The starting design is an 80-residue helical minibinder that lays its first two helices against a sheet of strands and an adjoining loop in its target, a cyanate lyase protein from Gammaproteobacteria. All structures and binding effects here are computed estimates that experiments would have to confirm.

Target sequence: MRYWEDFEVGEVERYGAYAVTEAEIIEFAEAYDPLPFHTDPEAAKDSPYGALTAPGLLTCAIFMRLLVDHLLLDAASLGSPGVDAVRWLKPVYAGDTLSLRQEALGKRVLESRPEMGLVKNRFEVLNQHDEVVCDIASNGLFARRDAARGSA

Starting design: SNKEERKRKLAERYIDFMKDMVKAMQKQVKKMKDPKERKFEKADVQQDIDELEELLEEHPEFAKEIEPLIKQLEEIRAQL

Predicted starting complex, target first:
């Protein structure tokens, strides 16, 4: 179990390997973003991207799956106040393998809620060529192991 | 030294993160008139200000980037 104290500022972690499939792209796009270059491999050949691409929101869903599977399930997570920024920097194609790189840039105890602390994270979704395809700025809330409740 | 260079680069990445976070907070405070929908409180904003003031003391070379962030957070705090 990872608590707020277990995050080290300046620590960079890389984890996961998510295989993106054509079927997954089409299924997600048909439900949520049915543009032809996300749903039709033939139409996508004529797009600026030259092939079928994942909708940006699918990349964000994969980010969450990687984060949950590799960190949050074994952390004292209390949620997040939100996502501050998302940038889609490169296309994601069928056959890509995505991983997540995470840097803790700052952390502090919440004065209003001293049983928890905040971790300021930069997340980068990387493809199999170590290129950043998506960049996410977000805060995480985690319980403290040694809360101000006097755990001495 | 390599240690000082790592600290300076970490400060730069923290400042870049804070630019994103403050911009998001500005948009949120304008849209959130109901206190129940607030994602942050006055005390939380003050902690961010204090962190940036400490960073400014440690890295005065970043004053042009840090000082506007502090000012923006002070404006956000005033709206809470």
């Amino acid at each position: 179990m990872r608590y707020w104290e277990d995050f080290e500022v300046g620590e960079v972690e890389r984890y996961g390997a998510y295989a993106v499939t054509e079927a997954e792209i089409i299924e997600f796009a048909e439900a949520y973003d049915p543009l032809p270059f996300h749903t039709d491999p033939e139409a996508a050949k004529d797009s600026p991207y030259g092939a079928l691409t994942a909708p940006g929101l699918l990349t964000c869903a994969i980010f969450m799956r990687l984060l949950v599977d590799h960190l949050l399930l074994d952390a004292a997570s209390l949620g997040s106040p939100g996502v501050d920024a998302v940038r889609w920097l490169k296309p994601v194609y069928a056959g890509d393998t995505l991983s997540l790189r995470q840097e803790a840039l700052g952390k502090r105890v919440l004065e209003s809620r001293p049983e928890m602390g905040l971790v300021k994270n930069r997340f980068e979704v990387l493809n199999q060529h170590d290129e950043v395809v998506c960049d996410i700025a977000s805060n995480g809330l985690f319980a403290r192991r040694d809360a101000a409740r006097g755990s001495a | 030294s390599n240690k000082e260079e790592r600290k300076r680069k970490l400060a730069e990445r923290y400042i870049d993160f804070m630019k994103d976070m403050v911009k998001a907070m500005q948009k949120q405070v304008k849209k959130m008139k109901d206190p129940k929908e607030r994602k942050f409180e006055k005390a939380d904003v003050q902690q961010d200000i204090d962190e940036l003031e400490e960073l400014l003391e440690e890295h005065p070379e970043f004053a042009k980037e840090i000082e506007p962030l502090i000012k923006q957070l002070e404006e956000i705090r005033a709206q809470l």

On helix 1, the binder's F17 lies among target residues L105, K120, N121, A137 and S138, while R13 forms a salt bridge with E103 and D20 pairs with R87 and R122. On helix 2, Q47 reaches the target's R108, V109 and E111, and D48 and E51 face positive charges.

Residues numbered above 80 belong to the target, and the rest are the binder's unless stated. Each design is made from the incumbent, the best so far, and its mutations carry forward only if it takes over.

## Design 1: position 21

On helix 1, M21 rests against the target's D84 and K120. How does M to R at position 21 alter the interaction?

The predicted interaction is enhanced, and this becomes the incumbent. Arginine keeps those contacts and hydrogen-bonds to N139, which probably helps offset its closeness to the positive R108 and K120. Elsewhere, Y14 gains a hydrogen bond to K120, F40 meets S112, and D44 trades its bond to S112 for a backbone bond to R108. Q47 loses its hydrogen bond to R108.

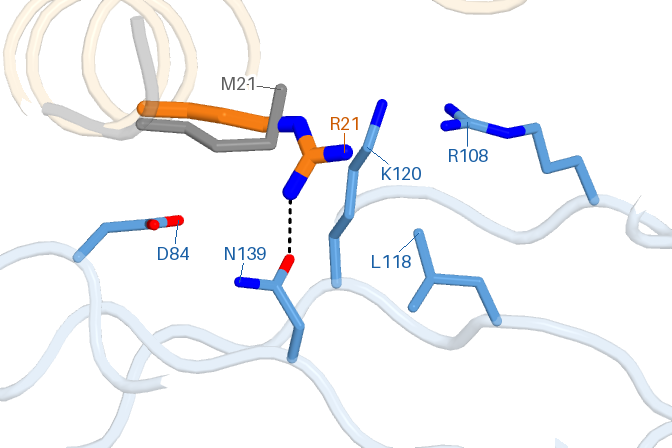
M to R at position 21, with the old side chain gray, the new one orange, and target residues D84, R108, K120 and N139 blue. Each close-up shows one of several predicted models, with close polar atoms joined by dashes; the description keeps to bonds found in a majority of the models.

## Design 2: position 47

Q47, on helix 2, lies against R108 and E111 and hydrogen-bonds to the target backbone at V109 and E111. Is Q to N at position 47 an upgrade or a downgrade?

It is a large predicted downgrade, with no reliable placement for the binder. Asparagine has the same amide but is a carbon shorter, so it probably cannot reach that backbone.

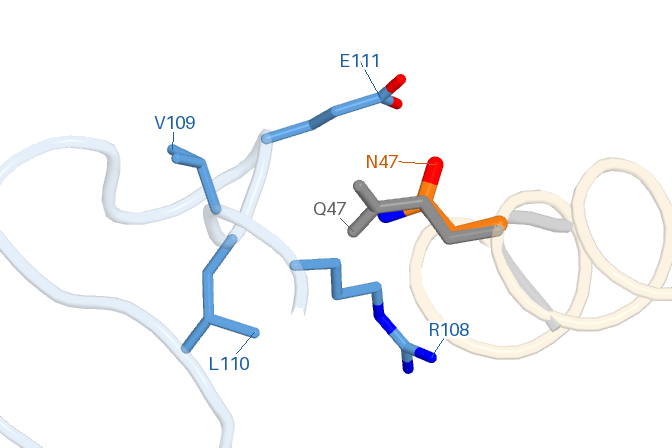
Q to N at position 47, overlaid on the incumbent's pose beside target residues R108 to E111.

## Design 3: positions 28 and 50

Neither Q28 on helix 1 nor D50 on helix 2 keeps in contact with the target. Does binding get better or worse with Q to R at position 28 and D to N at position 50?

Better, the prediction says, and both mutations enter the incumbent. R28 grazes D84, N50 makes no lasting contact, and Y14 loses a contact with G106. A positive charge near the acidic D84 may help, but the credit cannot be divided.

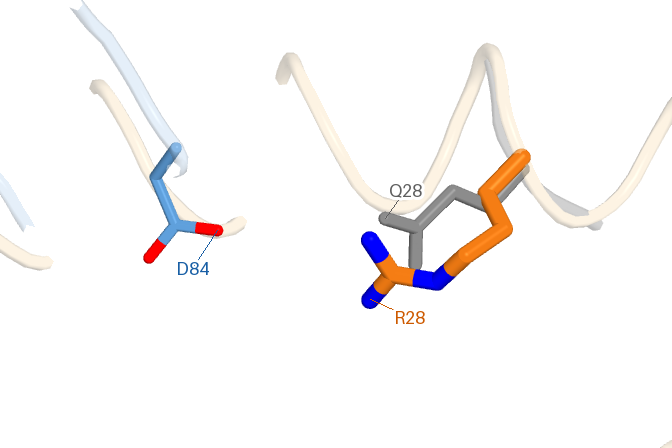
Q to R at position 28, near the target's D84.

## Design 4: positions 14 and 47

Y14 leans on L105 and hydrogen-bonds to K120, while Q47 holds the target backbone. Would you agree that Y to E at position 14 with Q to L at position 47 beats the incumbent?

No, predicted binding is far worse, and the pose is uncertain. Glutamate gives up the aromatic ring, and leucine's side chain cannot hydrogen-bond. Either loss could be responsible.

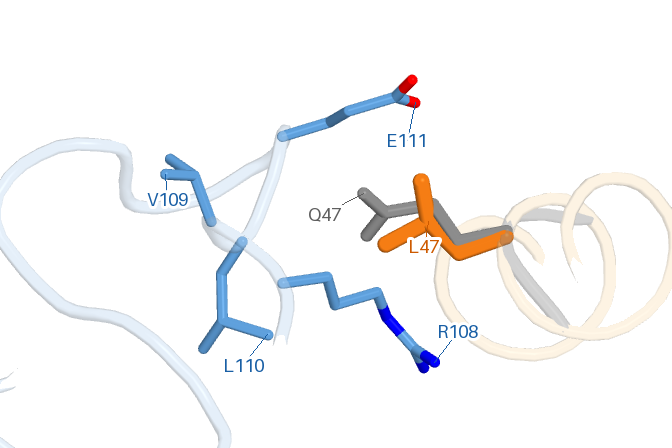
Q to L at position 47, overlaid on the incumbent's pose beside target residues R108 to E111.

## Design 5: position 43

A43, on helix 2, has no lasting contact with the target. What happens to binding with A to V at position 43?

It is predicted to improve, giving a new incumbent. Valine reaches S112 in the target's loop, and its extra methyl groups probably fill space that alanine leaves open.

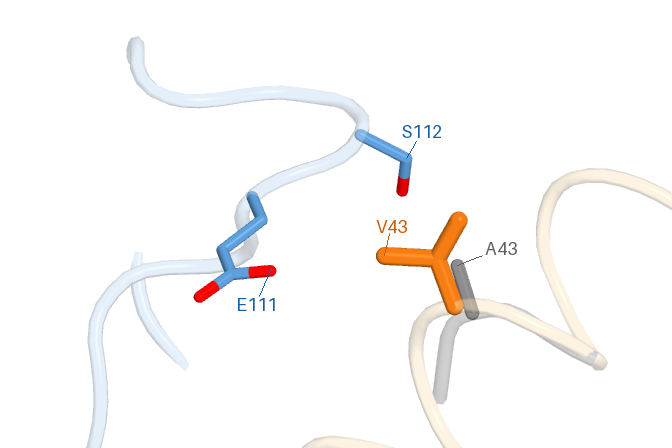
A to V at position 43, beside the target's E111 and S112.

## Design 6: positions 16 and 47

D16, on helix 1, only brushes R122, while Q47 bonds to the backbone of V109 and E111. How do D to T at position 16 and Q to Y at position 47 alter the interaction?

The modelled interaction is greatly diminished, with no dependable pose. Tyrosine seems the likelier cause because it replaces the better-connected residue, though this design cannot separate the two.

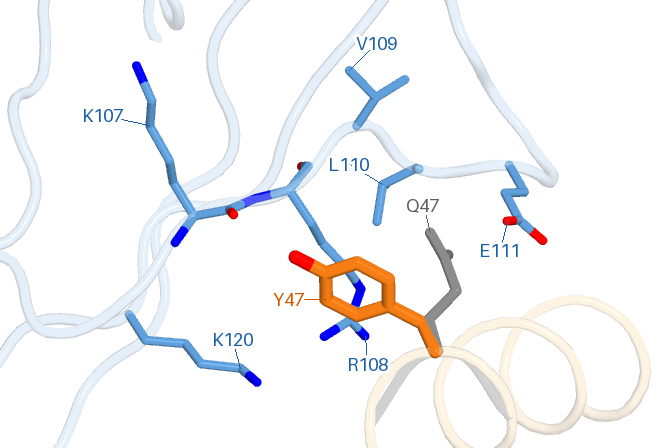
Q to Y at position 47, overlaid on the incumbent's pose near target residues K107 to E111 and K120.

## Design 7: positions 40 and 67

F40, on helix 2, rests against S112 and R113, while E67, on helix 3, makes no regular contact. Is F to E at position 40 with E to K at position 67 an upgrade or a downgrade?

Neither; the prediction is a sideways move, so the incumbent stays. E40 still touches S112, and K67 does not engage the target. The ring's contact with R113 appears dispensable, unless the mutations offset each other.

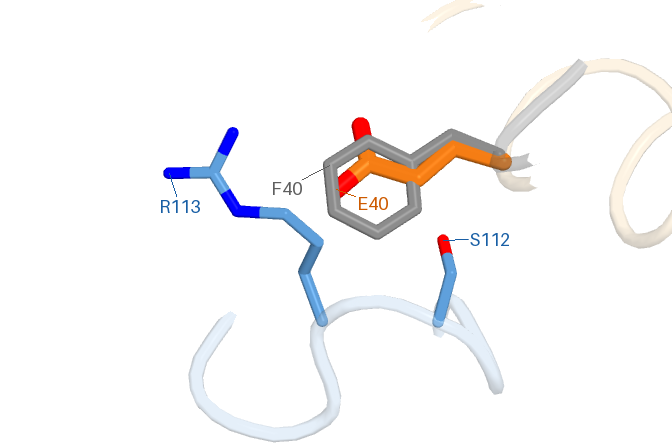
F to E at position 40, beside the target's S112 and R113.

## Design 8: position 40

The incumbent still has F40 against S112 and R113. Does binding get worse or better with F to E at position 40 alone?

Most likely neither, as predicted binding is about the same. Glutamate touches S112 and this time forms a salt bridge with R113. On a loop, such a pair may only just repay the lost ring contact and the cost of shedding water.

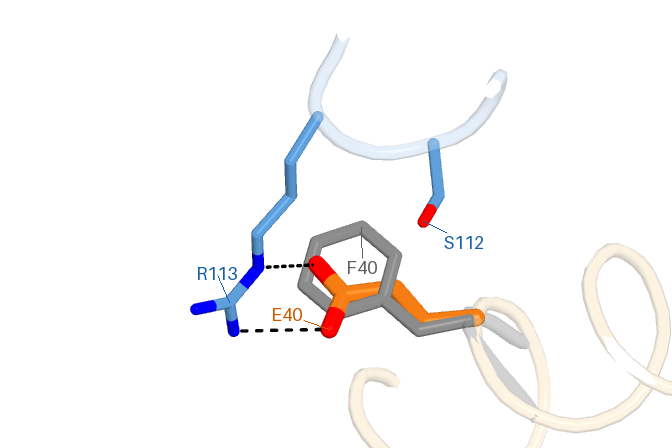
F to E at position 40 as a single mutation, with the target's S112 and R113.

## Design 9: position 27

K27, on helix 1, has no regular partner on the target. Would you agree that K to E at position 27 makes a better binder?

No, it is predicted to be about equal. E27 finds no partner either, which probably explains why reversing the charge matters so little.

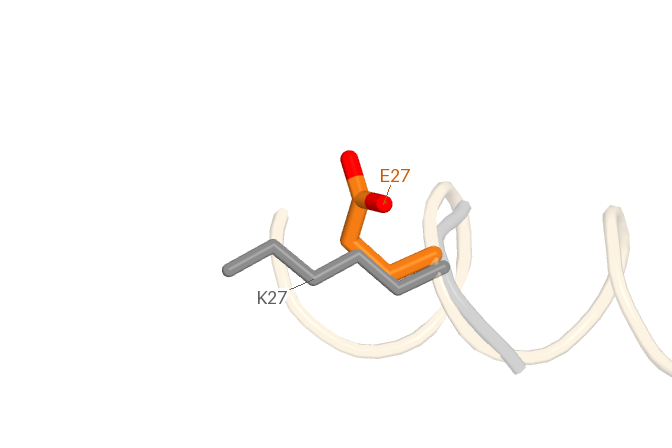
K to E at position 27, with no target residue close enough to draw.

## Design 10: position 28

R28 makes only glancing contact with D84. What happens to binding with R to W at position 28?

Predicted binding gets weaker. Tryptophan, for all its size, makes no lasting contact. This suggests that arginine's charge is useful near D84 even without a close pairing.

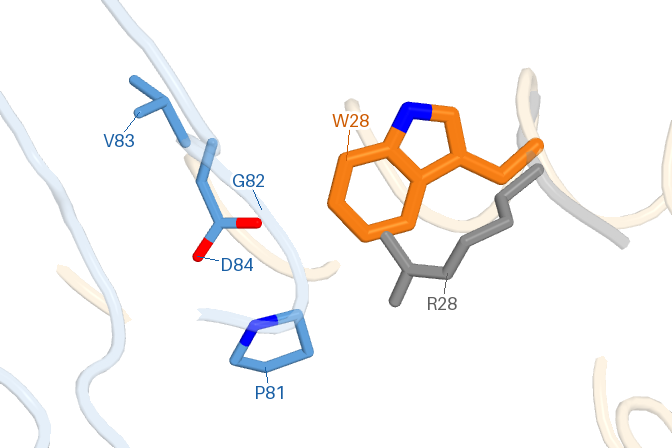
R to W at position 28, near target residues P81 to D84.

## Design 11: position 47

The amide of Q47 bonds to the target backbone at V109 and E111. How does Q to E at position 47 alter the interaction?

The predicted interaction is sharply diminished. Glutamate forms a salt bridge with R108, but loses the backbone bonds and sits near the negative E111. It matches glutamine in shape yet cannot donate a hydrogen bond, which probably matters more here than the new charge pair.

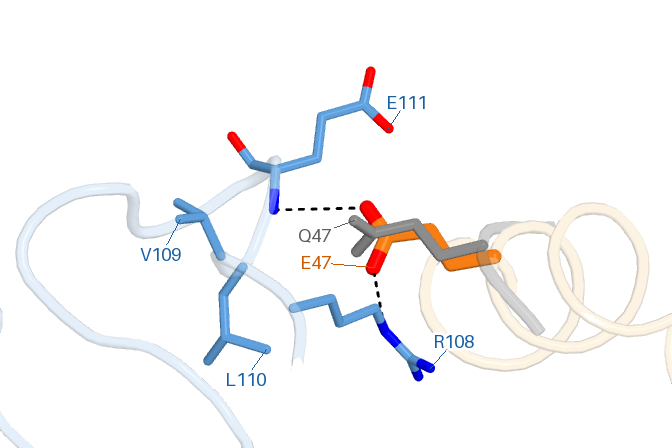
Q to E at position 47, beside target residues R108 to E111.

## Design 12: position 40

The ring of F40 lies along S112 and R113. Is F to L at position 40 an upgrade or a downgrade?

Neither, according to the prediction. Leucine keeps the contact with S112 and gives up R113. Since phenylalanine, glutamate and leucine fare alike, this position seems to ask little of its side chain.

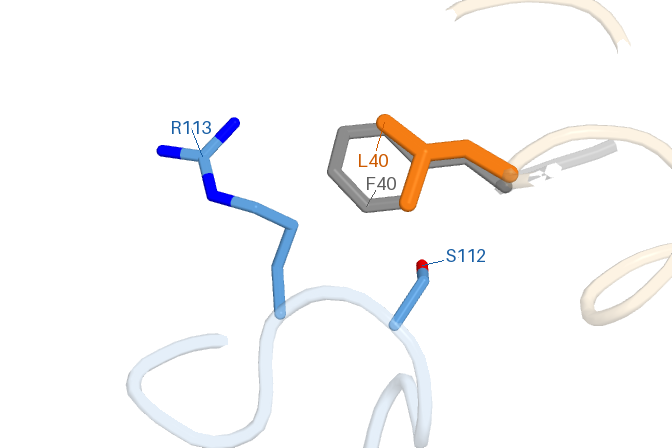
F to L at position 40, beside the target's S112 and R113.

## Design 13: position 17

F17 nestles among L105, K120, N121, A137 and S138. Does binding get worse or better with F to Y at position 17?

Much worse, by the prediction. The added hydroxyl bonds to D84 and N139, and R28 gains a salt bridge with D84, while the contact with S138 disappears. These contacts do not readily explain so large a drop. Perhaps the hydroxyl is costly to bury or nudges the ring out of its seat.

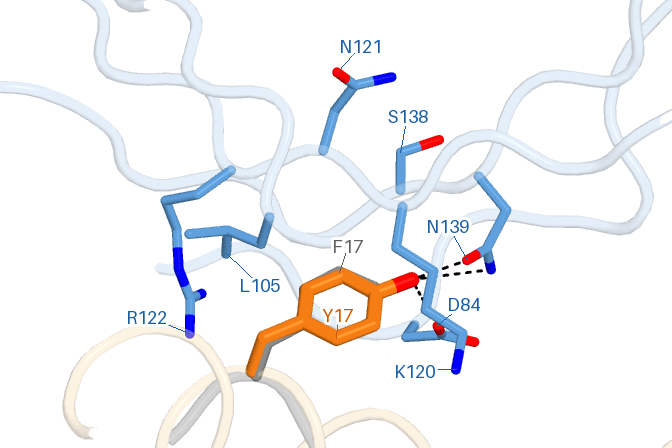
F to Y at position 17, among target residues including D84, L105, K120, S138 and N139.

## Design 14: position 47

Q47 lies along R108 and E111, with its amide bonded to the target backbone. Would you agree that Q to Y at position 47, with D16 left alone, beats the incumbent?

No, it is predicted to bind far worse and finds no convincing pose. The bulky ring probably cannot reproduce the amide's bonds. This mutation suffices to explain design 6, leaving the effect of T16 unknown.

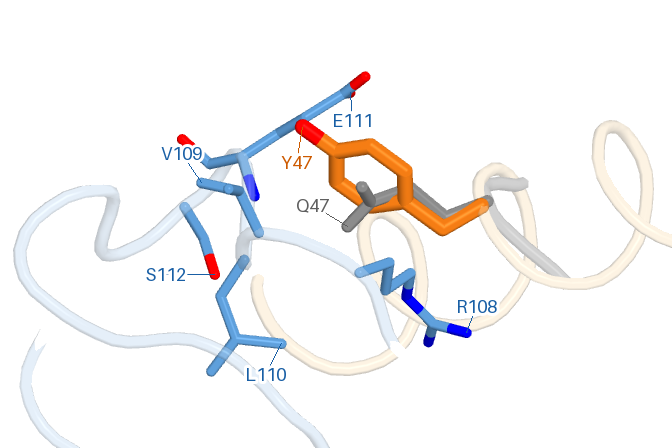
Q to Y at position 47, overlaid on the incumbent's pose beside target residues R108 to S112.

## Design 15: position 21

R21 touches D84 and K120 and hydrogen-bonds to N139, close to the target's positive charges. What happens if R to M at position 21 restores the original residue?

Binding is predicted to weaken. Methionine touches only D84, and Y14 loses its bond to K120. V43 now reaches E111 and D44 regains its bond to S112, but these apparently do not compensate. As in design 1, arginine's hydrogen bonding seems worth the nearby repulsion.

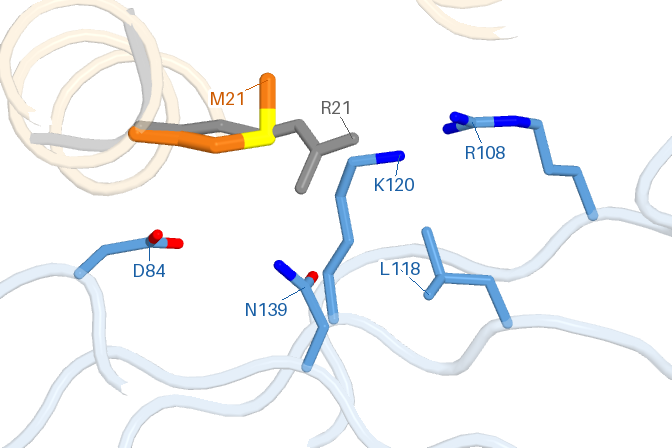
R to M at position 21, with the target's D84, R108, L118, K120 and N139.

## Design 16: position 44

D44, on helix 2, shares a backbone hydrogen bond with R108. How does D to R at position 44 alter the interaction?

The computed interaction is greatly diminished, and the binder has no well-defined placement. A backbone bond need not depend on the side chain, so the likelier trouble is a long, positive residue crowding and repelling R108.

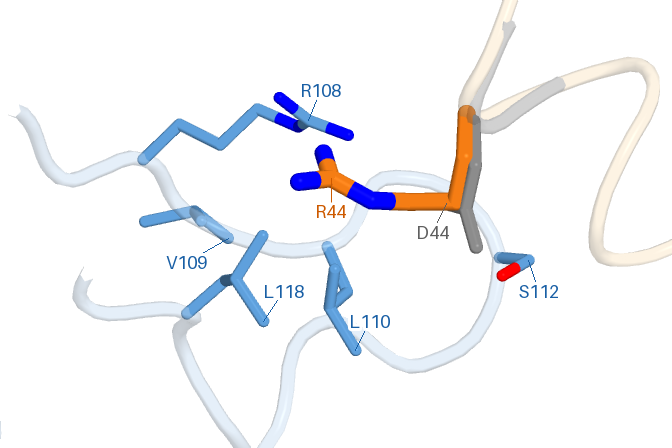
D to R at position 44, overlaid on the incumbent's pose near the target's R108, L110, S112 and L118.

## Design 17: positions 44 and 48

One helical turn from D44 and its bond to R108, D48 forms salt bridges with R108 and K120. Is D to T at position 44 with D to W at position 48 an upgrade or a downgrade?

It is a steep predicted downgrade, with no trustworthy pose. The pair removes negative charge from a positive patch and adds a bulky ring. Both changes could hurt, and their shares are unknown.

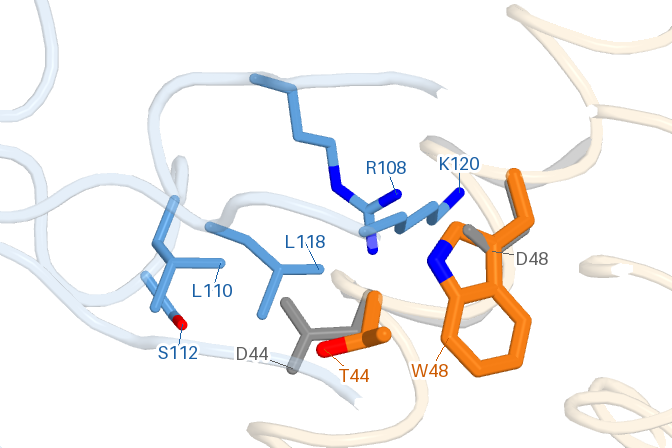
D to T at position 44 and D to W at position 48, overlaid on the incumbent's pose near the target's R108, S112 and K120.

## Design 18: positions 40 and 44

F40 touches S112 and R113, and D44 has its backbone bond to R108. Does binding get worse or better with F to H at position 40 and D to N at position 44?

Worse, the modelling indicates. H40 touches only S112, N44 keeps the backbone bond, and R28 gains a salt bridge with D84. Since position 40 tolerates other mutations, the lost charge at position 44 is the likelier cause, though neither change is tested alone.

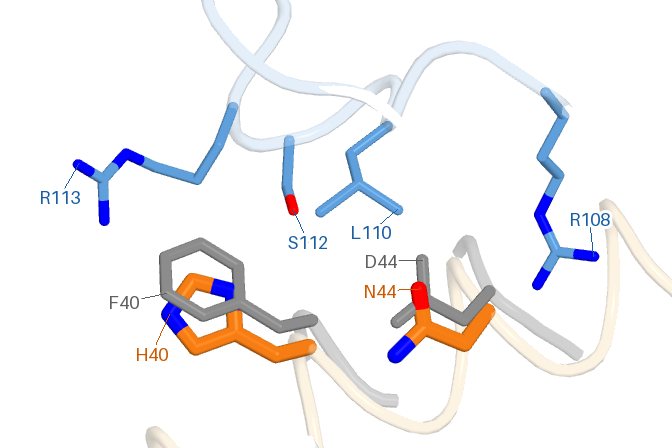
F to H at position 40 and D to N at position 44, with the target's R108, L110, S112 and R113.

## Design 19: position 20

D20, on helix 1, sits against A85 and A137 and forms salt bridges with R87 and R122. Would you agree that D to Y at position 20 makes a better binder?

No, predicted binding is far worse. Tyrosine touches A85 and R87 and hydrogen-bonds to R87, but the salt bridges and the A137 contact are gone. A neutral ring seems a poor substitute for a compact acid beside these arginines.

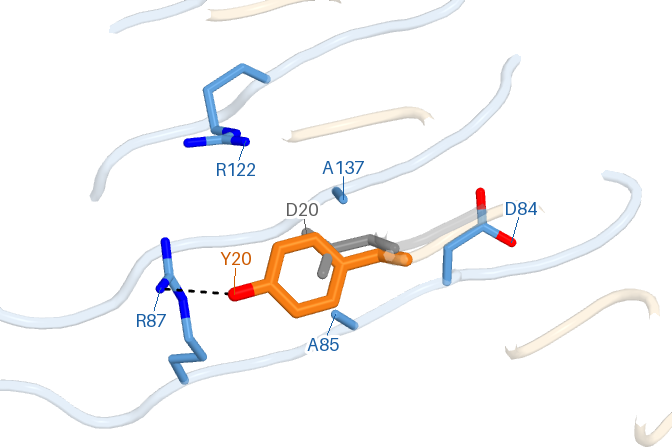
D to Y at position 20, among the target's D84, A85, R87, R122 and A137.

## What this target wants

The best design overall is design 5, which combines M to R at position 21, Q to R at position 28, A to V at position 43 and D to N at position 50. It is predicted to bind far better than the starting design, with a confidently modelled interface.

Final design: SNKEERKRKLAERYIDFMKDRVKAMQKRVKKMKDPKERKFEKVDVQQDINELEELLEEHPEFAKEIEPLIKQLEEIRAQL

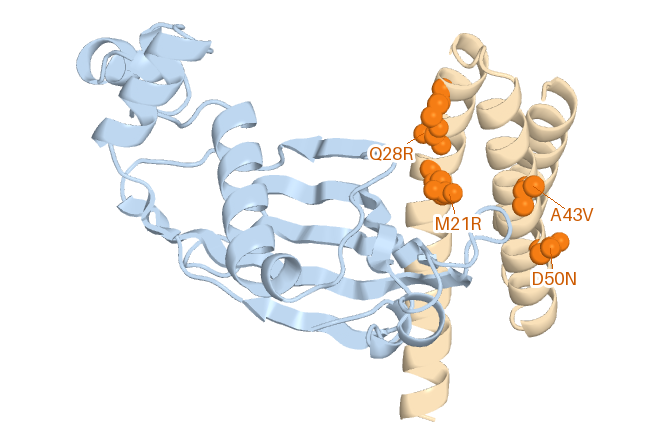
The final complex, with the target pale blue, the binder pale orange, and side chains that differ from the start as orange spheres.

On helix 1, the predictions favor phenylalanine at position 17, without an added hydroxyl, and aspartate at position 20 to meet the target's R87 and R122. They prefer arginine at position 21, where it reaches N139, and at position 28, near D84. L10, R13, M18 and A24 also line the interface but are never varied, and Y14 is changed only in a pair.

On helix 2, they strongly favor glutamine at position 47, apparently for an amide with the reach to bond to the target backbone. Valine suits position 43, against S112. Acids at positions 44, 48 and 51 complement the positive patch of R108 and K120, although only position 44 is tested alone. Positions 27 and 40 tolerate the single mutations tried.

The predictions argue against shortening, charging or enlarging Q47, placing a positive charge at position 44, and trading charge-paired acids for bulky rings. They also warn against judging a mutation by the bonds it adds: E47, Y17 and Y20 all form new ones, yet each is predicted to bind far worse than the residue it replaces.